The target was the U3 small nucleolar ribonucleoprotein protein IMP3.

Target sequence: MVRKLKFHEQKLLKQVDFLNWEVTDHNLHELRVLRRYRLQRREDYTRYNQLSREVRELARRLRDLPERDPFRVRASAALLDKLYALGLVPTRGSLELCNFVTASSFCRRRLPTVLLKLRMAQHLQAAVAFVEQGHVRVGPDVVTDPAFLVTRSMEDFVTWVDSSKIKRHVLEYNEERDDFDLEA

Starting minibinder sequence: SRIEYLERLYRENDLSPEDSATLEKNMAEAKAYKKLIDENAGDDGREMARKREKFEILLMLLMYIIKKSQD

Predicted complex (target, then binder):
């Protein structure tokens, strides 16, 4: 059963559906991504989609060069190293991995989604609220923008601003408090 | 021009040491290709076409590194 769209989404669909079925399909996918990852702004999806297309085009151009070309080897390594550092690909293994980079790959690097991955929040709505309320820090900086993209290296530095307050509340509610928890 | 634009973006962004080294190496290579292309502006041969393609690839790669570092 197709899930019911919100009023704004239905209105947008009616305007586009009359003109082109392909555009309608792209709008539905966009709306699913916006909902799934709780993007606040549609332009973020558009930007991520454009960046993913640029990655795939760059990879395609590199693959059209001879495999033994030293330029191809160096440029491919540079591209894959950057994508890996950003967390968009799982390894640096081959240019084929670039074909799997999508707007969703970028959405999974957003700070609230990373909080879910790190098990610092139970669901995405809570993670977005924690970020917007200023409870989360990346390294030394408090980050309140849920659109903040976390690199692979930054993941180790995502922490609570005042973990003792959140930790103490949970422990007191569950009656698991002890003296070590009061030091933070 | 495009190289100058990329150099300005590079100066305006604080890149990691790894990204800076990668960018400077690829920027130097791009400048070398641009010089060669300008010196052979009338050459429509396959070899020169390949060098123009590599130049475009370098510019795309440089832009991607700079943009992604500040996303």
């Amino acid at each position: 059963m197709v899930r019911k769209l919100k009023f704004h989404e239905q209105k947008l669909l009616k305007q586009v559906d009359f003109l082109n079925w392909e555009v309608t399909d792209h709008n539905l996918h966009e709306l699913r991504v916006l909902r799934r990852y709780r993007l606040q702004r549609r332009e973020d999806y558009t930007r991520y989609n454009q960046l993913s297309r640029e990655v795939r085009e760059l990879a395609r151009r590199l693959r059209d060069l001879p495999e033994r070309d030293p330029f191809r080897v160096r440029a491919s390594a540079a591209l894959l190293d950057k994508l890996y550092a950003l967390g968009l690909v799982p390894t640096r293994g081959s240019l084929e991995l670039c074909n799997f980079v999508t707007a969703s790959s970028f959405c999974r690097r957003r700070l609230p989604t990373v909080l879910l991955k790190l098990r610092m929040a139970q669901h995405l709505q809570a993670a977005v609220a924690f970020v917007e309320q200023g409870h989360v820090r990346v390294g030394p900086d408090v980050v309140t923008d849920p659109a903040f993209l976390v690199t692979r290296s930054m993941e180790d530095f995502v922490t609570w601003v005042d973990s003792s307050k959140i930790k103490r509340h949970v422990l007191e509610y569950n009656e698991e408090r002890d003296d070590f928890d009061l030091e933070a | 021009s495009r190289i100058e634009y990329l150099e300005r973006l590079y100066r305006e962004n604080d890149l990691s040491p790894e990204d800076s080294a990668t960018l400077e190496k690829n920027m130097a290579e791009a400048k070398a290709y641009k010089k060669l292309i300008d010196e052979n502006a009338g050459d429509d041969g396959r070899e020169m076409a390949r060098k123009r393609e590599k130049f475009e690839i370098l510019l795309m790669l440089l832009m991607y590194i700079i943009k992604k570092s500040q996303d």

All structures and outcomes below were computed predictions, untested by experiment.

## Candidate 1: Lys54Phe

With Lys54Phe introduced into the binder, the predicted verdict was severely impaired binding. Lys54, on helix 3, had formed a salt bridge with target Asp69 and rested against target Phe71. The variant could not be placed reliably, but losing the polar link was a plausible cause. The starting design remained the template, the best design so far and the basis for the next swap.

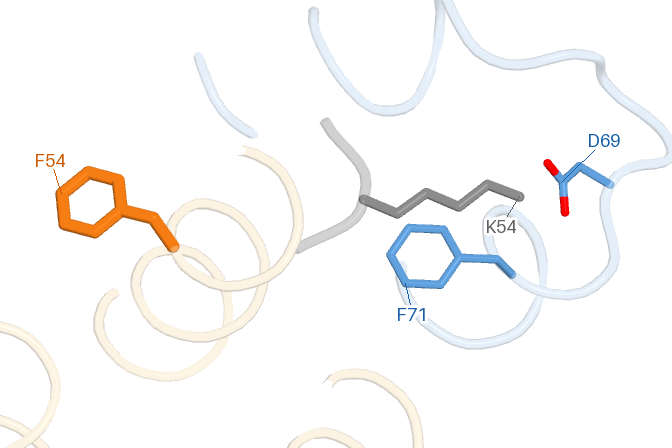
Lys54Phe is laid onto the template's pose, with the old side chain gray, the new one orange, and target Asp69 and Phe71 blue. Here and below, any dashes link polar atoms that lie close in one sampled model; a bond that most other predictions lack is treated as absent in the text.

## Candidate 2: Ile57Leu

The Ile57Leu variant was expected to bind more weakly than the template. On helix 3, isoleucine had nestled among target Arg61, Leu62, Leu65 and Phe71. Leucine reached target Leu58 but lost Leu62 and Leu65, suggesting that side-chain shape mattered even between hydrophobic isomers.

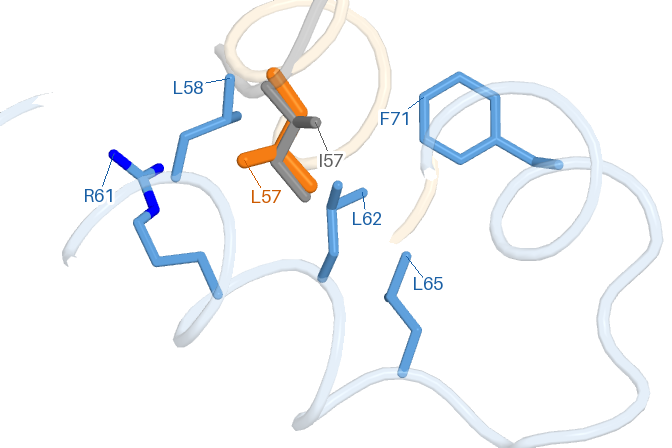
Ile57Leu is shown with target Leu58, Arg61, Leu62, Leu65 and Phe71.

## Candidate 3: Lys67Arg

Introduced into the template, Lys67Arg produced no net change in modelled binding and was not kept. The helix 3 lysine had only grazed target Arg47. Arginine formed a salt bridge with target Glu54 but brought its positive charge near Arg47, so attraction and repulsion may have cancelled.

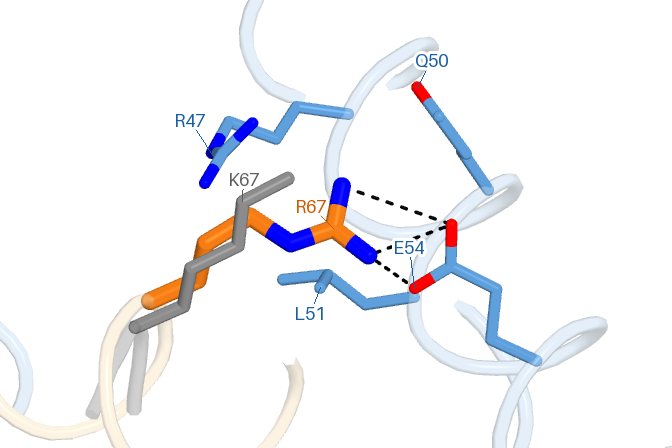
Lys67Arg is shown with target Arg47, Gln50, Leu51 and Glu54.

## Candidate 4: Asp19Trp

Asp19Trp was predicted to leave binding essentially unchanged, and the template stood. Asp19, on helix 2, had paired with the charge of target Lys82. Tryptophan lay against target Asp81 and Lys82, while binder Ile65 also met Lys82, perhaps compensating for the lost salt bridge.

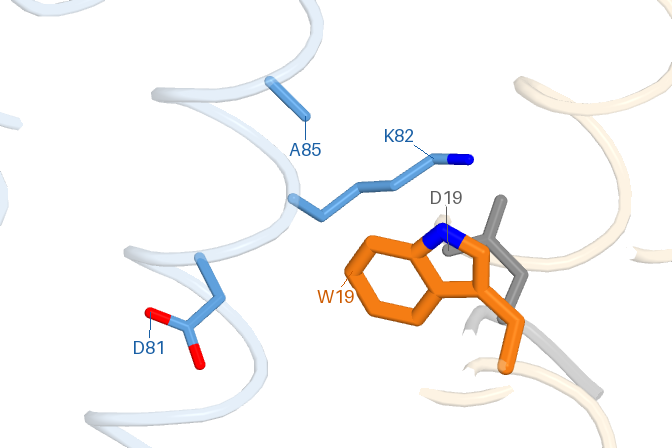
Asp19Trp appears beside target Asp81, Lys82 and Ala85.

## Candidate 5: Met60Val

For Met60Val, the computed verdict was impaired binding. Methionine had stretched from helix 3 across target Glu57, Leu58 and Arg61. Valine retained only Leu58, and binder Ile57 lost touch with target Leu65. The position appeared to need a longer reach.

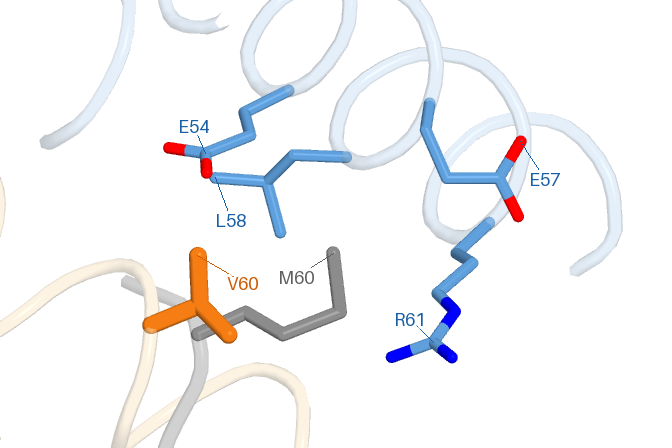
Met60Val is shown with target Glu54, Glu57, Leu58 and Arg61.

## Candidate 6: Arg50Trp

The Arg50Trp variant was expected to bind far more weakly than the template. Arg50, on helix 3, had merely brushed target Leu65 and Pro66, and the variant had no dependable bound structure. The bulky ring may have fitted poorly, but the original contacts did not explain so large a loss.

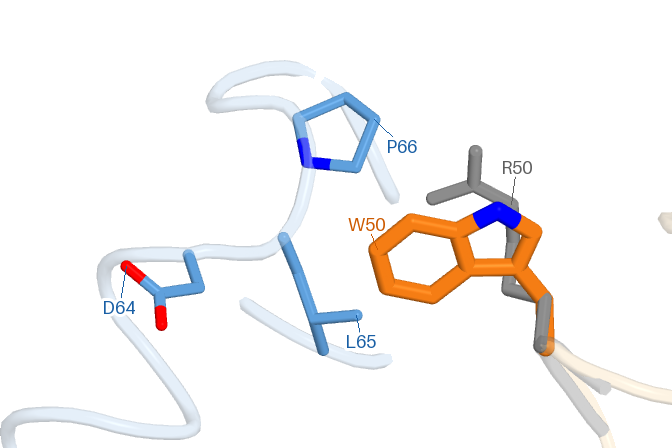
Arg50Trp is laid onto the template's pose near target Asp64, Leu65 and Pro66.

## Candidate 7: Tyr64Leu

Tyr64Leu produced a gain in predicted binding, and this candidate became the template. The helix 3 tyrosine had contacted target Leu51, Val55 and Leu83, whereas leucine kept only Val55. Added contact therefore could not explain the gain; a smaller, wholly nonpolar side chain may simply have suited this hydrophobic patch.

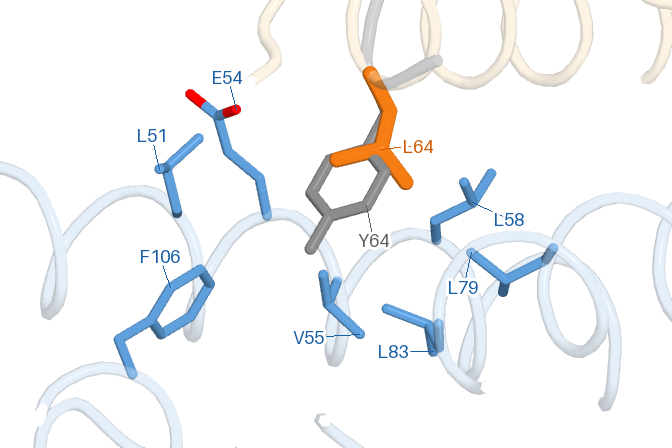
Tyr64Leu appears among target residues including Leu51, Val55 and Leu83.

## Candidate 8: Lys54Tyr

Against the new template, Lys54Tyr was predicted to leave the binder about as good, so lysine stayed. Tyrosine replaced the salt bridge to target Asp69 with a hydrogen bond and lay against target Leu65 and Phe71. Its hydroxyl may have supplied what phenylalanine lacked, although those swaps were made on different templates.

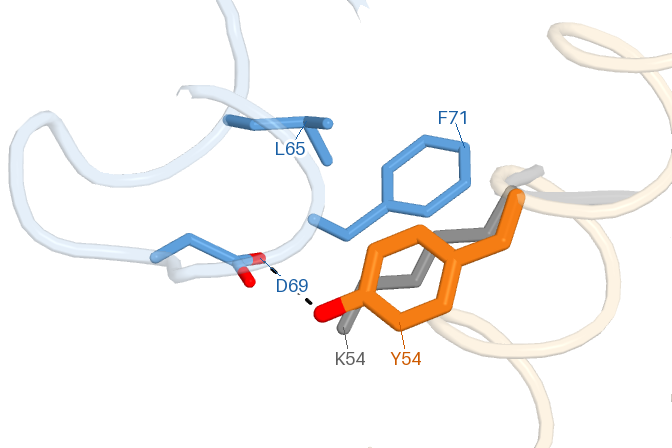
Lys54Tyr is shown with target Leu65, Asp69 and Phe71.

## Candidate 9: Leu58Arg

With Leu58Arg in the binder's helix 3, the predicted verdict was greatly impaired binding. Both side chains touched target Phe71, but arginine placed a positive charge near target Arg74, and binder Glu29 lost its contact with Phe71. Repulsion at a previously nonpolar position was the likely cost.

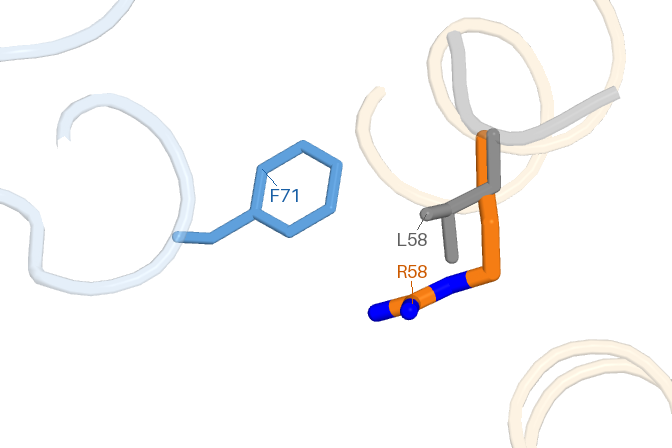
Leu58Arg appears beside target Phe71.

## Candidate 10: Asn26Phe

The Asn26Phe variant was expected to bind more tightly and became the template. Asparagine, on helix 2, had made no persistent target contact. Phenylalanine covered target Ala75 and Ala78, and binder Leu61 regained contact with Ala75. These small nonpolar residues plausibly made better neighbours for a ring than for a polar amide.

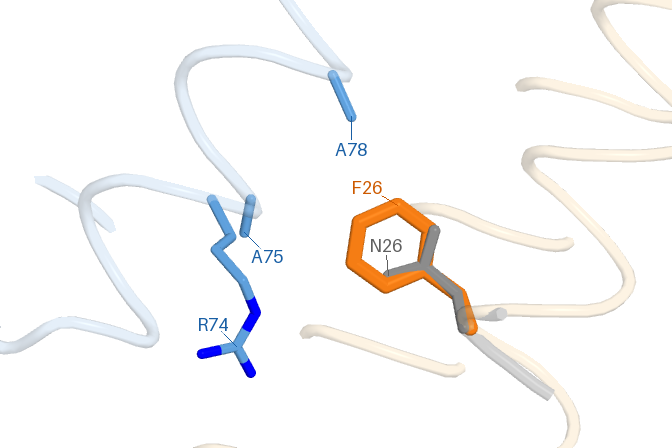
Asn26Phe is shown with target Arg74, Ala75 and Ala78.

## Candidate 11: Lys54Met

Introduced into this template, Lys54Met produced a loss in modelled binding. Methionine preserved the contact with target Phe71 but not the salt bridge to target Asp69. Binder Arg50 paired with Asp69 instead, apparently without making up the difference. Together, the swaps at position 54 pointed to a need for its own polar bond to Asp69.

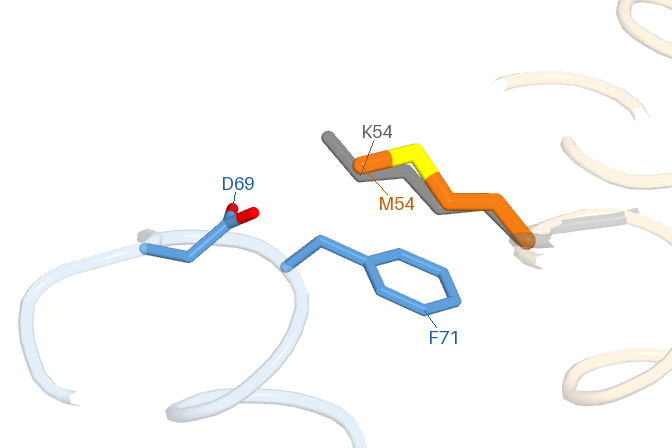
Lys54Met appears beside target Asp69 and Phe71.

## Candidate 12: Ile57Asp

Ile57Asp was predicted to make a far poorer binder. Isoleucine had been surrounded by target Leu58, Arg61, Leu62, Leu65 and Phe71, and no trustworthy complex emerged with aspartate. Removing a carboxylate from water to enter this largely hydrophobic pocket was probably too costly.

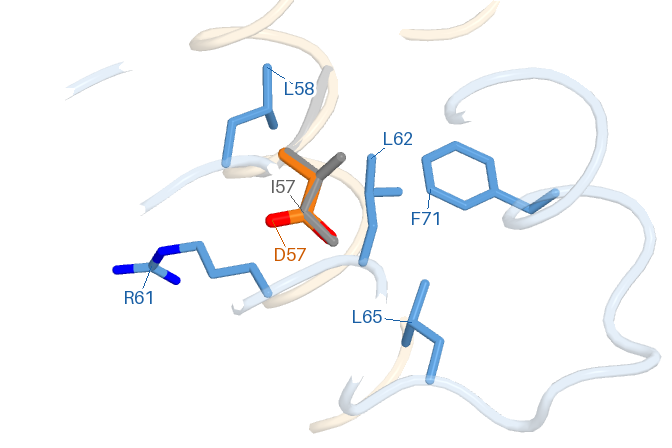
Ile57Asp is laid onto the template's pose among target Leu58, Arg61, Leu62, Leu65 and Phe71.

## Candidate 13: Phe26Gly

For Phe26Gly, the computed verdict was no appreciable change in binding, and phenylalanine was retained. Glycine gave up the contacts with target Ala75 and Ala78 at no evident cost. The earlier gain at this position may thus have owed more to removing asparagine than to adding a ring.

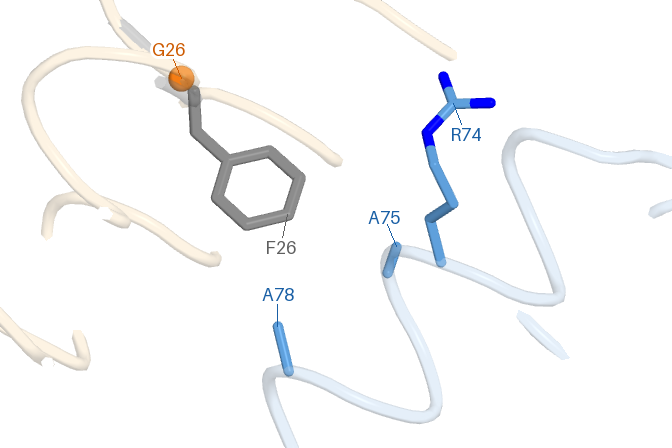
Phe26Gly is shown with target Arg74, Ala75 and Ala78.

## Candidate 14: Lys68Leu

The Lys68Leu variant was expected to bind more tightly than the template and replaced it. Near the end of helix 3, leucine met target Lys82, Leu86 and Phe106, just as lysine had. The benefit probably came from removing a positive charge that sat among nonpolar groups and beside another lysine.

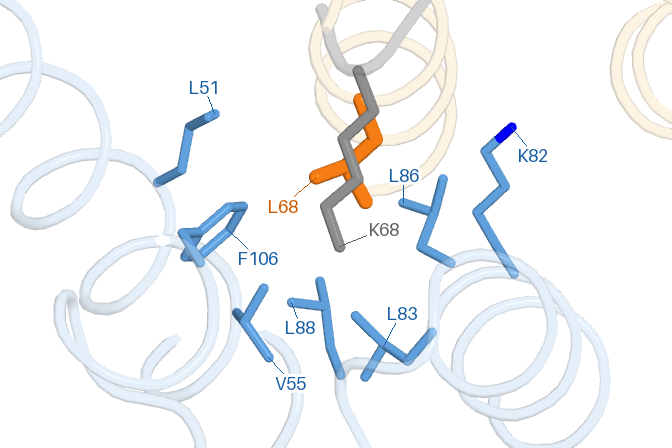
Lys68Leu appears among target residues including Lys82, Leu86 and Phe106.

## Candidate 15: Ile57Val

Ile57Val produced no net change in predicted binding, so isoleucine stayed. Valine held on to target Leu62 and Phe71 while losing Arg61 and Leu65. Unlike leucine, it shared isoleucine's branching at the beta carbon and its contact with Leu62, either of which could explain the tolerance.

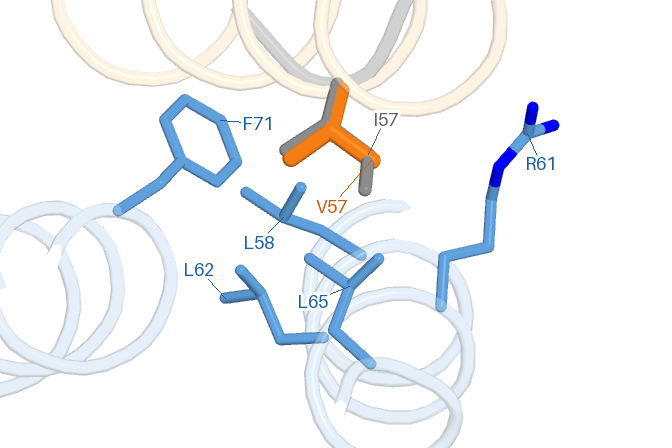
Ile57Val is shown with target Leu58, Arg61, Leu62, Leu65 and Phe71.

## Candidate 16: Arg50Leu

Arg50Leu was predicted to leave the binder neither better nor poorer and was set aside. Arginine had no lasting target contact in this template, and leucine only skimmed target Leu65, Pro66 and Asp69. Tryptophan's earlier penalty therefore seemed more likely to reflect bulk than lost charge.

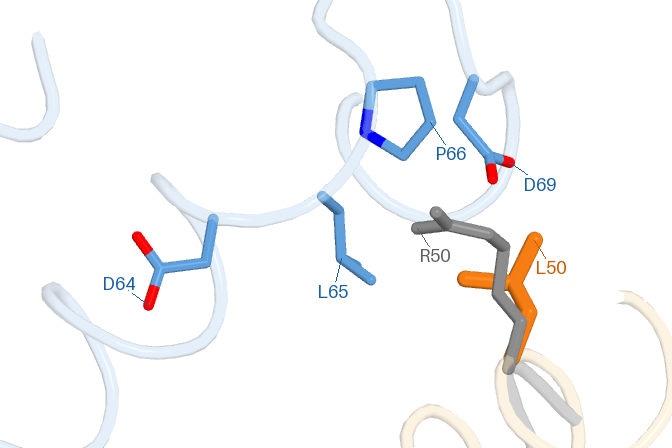
Arg50Leu appears near target Asp64, Leu65, Pro66 and Asp69.

## Candidate 17: Leu23Phe

With Leu23Phe, the predicted verdict was improved binding, and the swap was carried forward. Neither side chain at this helix 2 position engaged the target consistently, so the contacts offered no explanation. An effect on the binder's internal packing was one possibility.

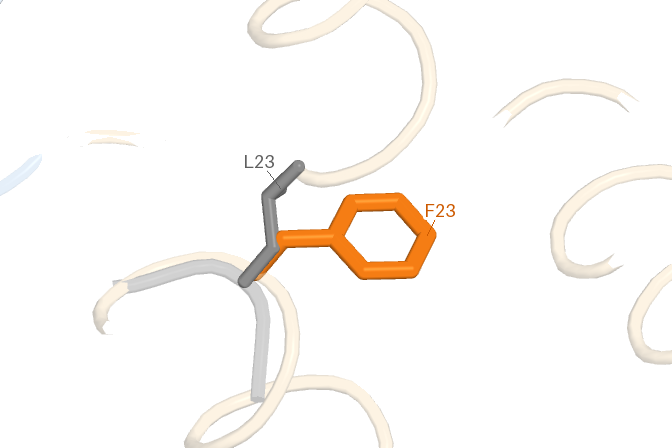
Leu23Phe is shown with no target residue close enough to draw.

## Candidate 18: Asp19Arg

The Asp19Arg variant was expected to bind more weakly than the template. The salt bridge with target Lys82 gave way to neighbouring positive charges, and binder Phe26 lost contact with target Arg74. Since neutral tryptophan had been tolerated here, repulsion was a likelier cause than the missing bridge alone.

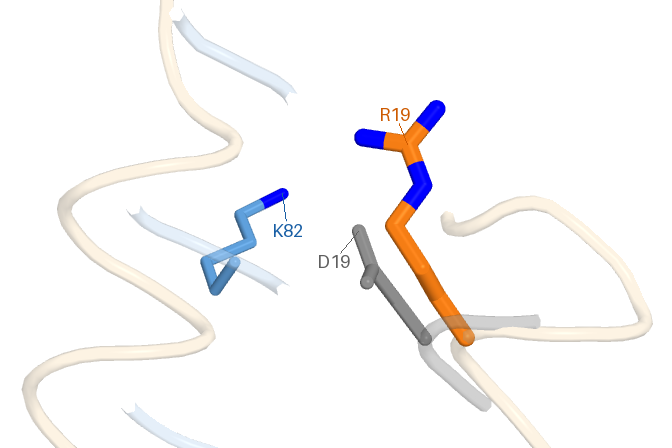
Asp19Arg appears beside target Lys82.

## The final design

The best design overall carried Leu23Phe/Asn26Phe/Tyr64Leu/Lys68Leu and was predicted to bind far better than the start.

Final sequence: SRIEYLERLYRENDLSPEDSATFEKFMAEAKAYKKLIDENAGDDGREMARKREKFEILLMLLMLIIKLSQD

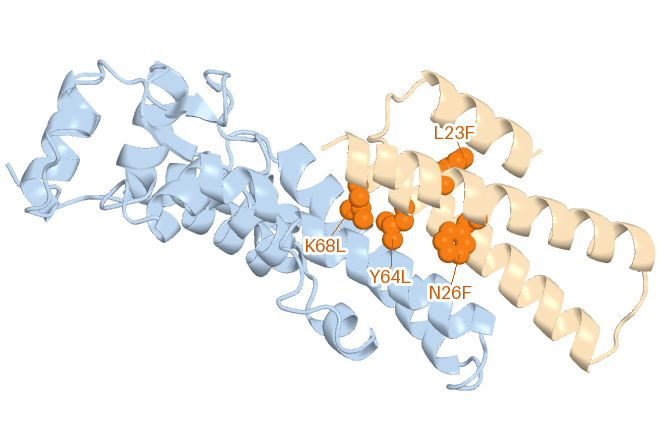
The final complex is shown with the target pale blue, the binder pale orange, and side chains that differ from the start as orange spheres.

The predictions favored a hydrophobic face on binder helix 3: a beta-branched residue at 57, leucine at 58 beside target Phe71, methionine's reach at 60, and leucines at 64 and 68. Position 54 did best with lysine or tyrosine, each able to bond to target Asp69. Binder Leu61 completed the nonpolar face, and binder Glu29, Glu53 and Asp71 formed salt bridges with target Arg74, Arg61 and Arg47, respectively, although none of these was varied. On helix 2, the predictions favored phenylalanine at 23 and accepted phenylalanine or glycine in place of asparagine at 26.

The features to avoid in the binder, by the same predictions, were positive charge at 19, 58 or 68, near target Lys82 or Arg74; aspartate or leucine at 57; a purely nonpolar residue at 54; the short valine at 60; and bulky tryptophan at 50.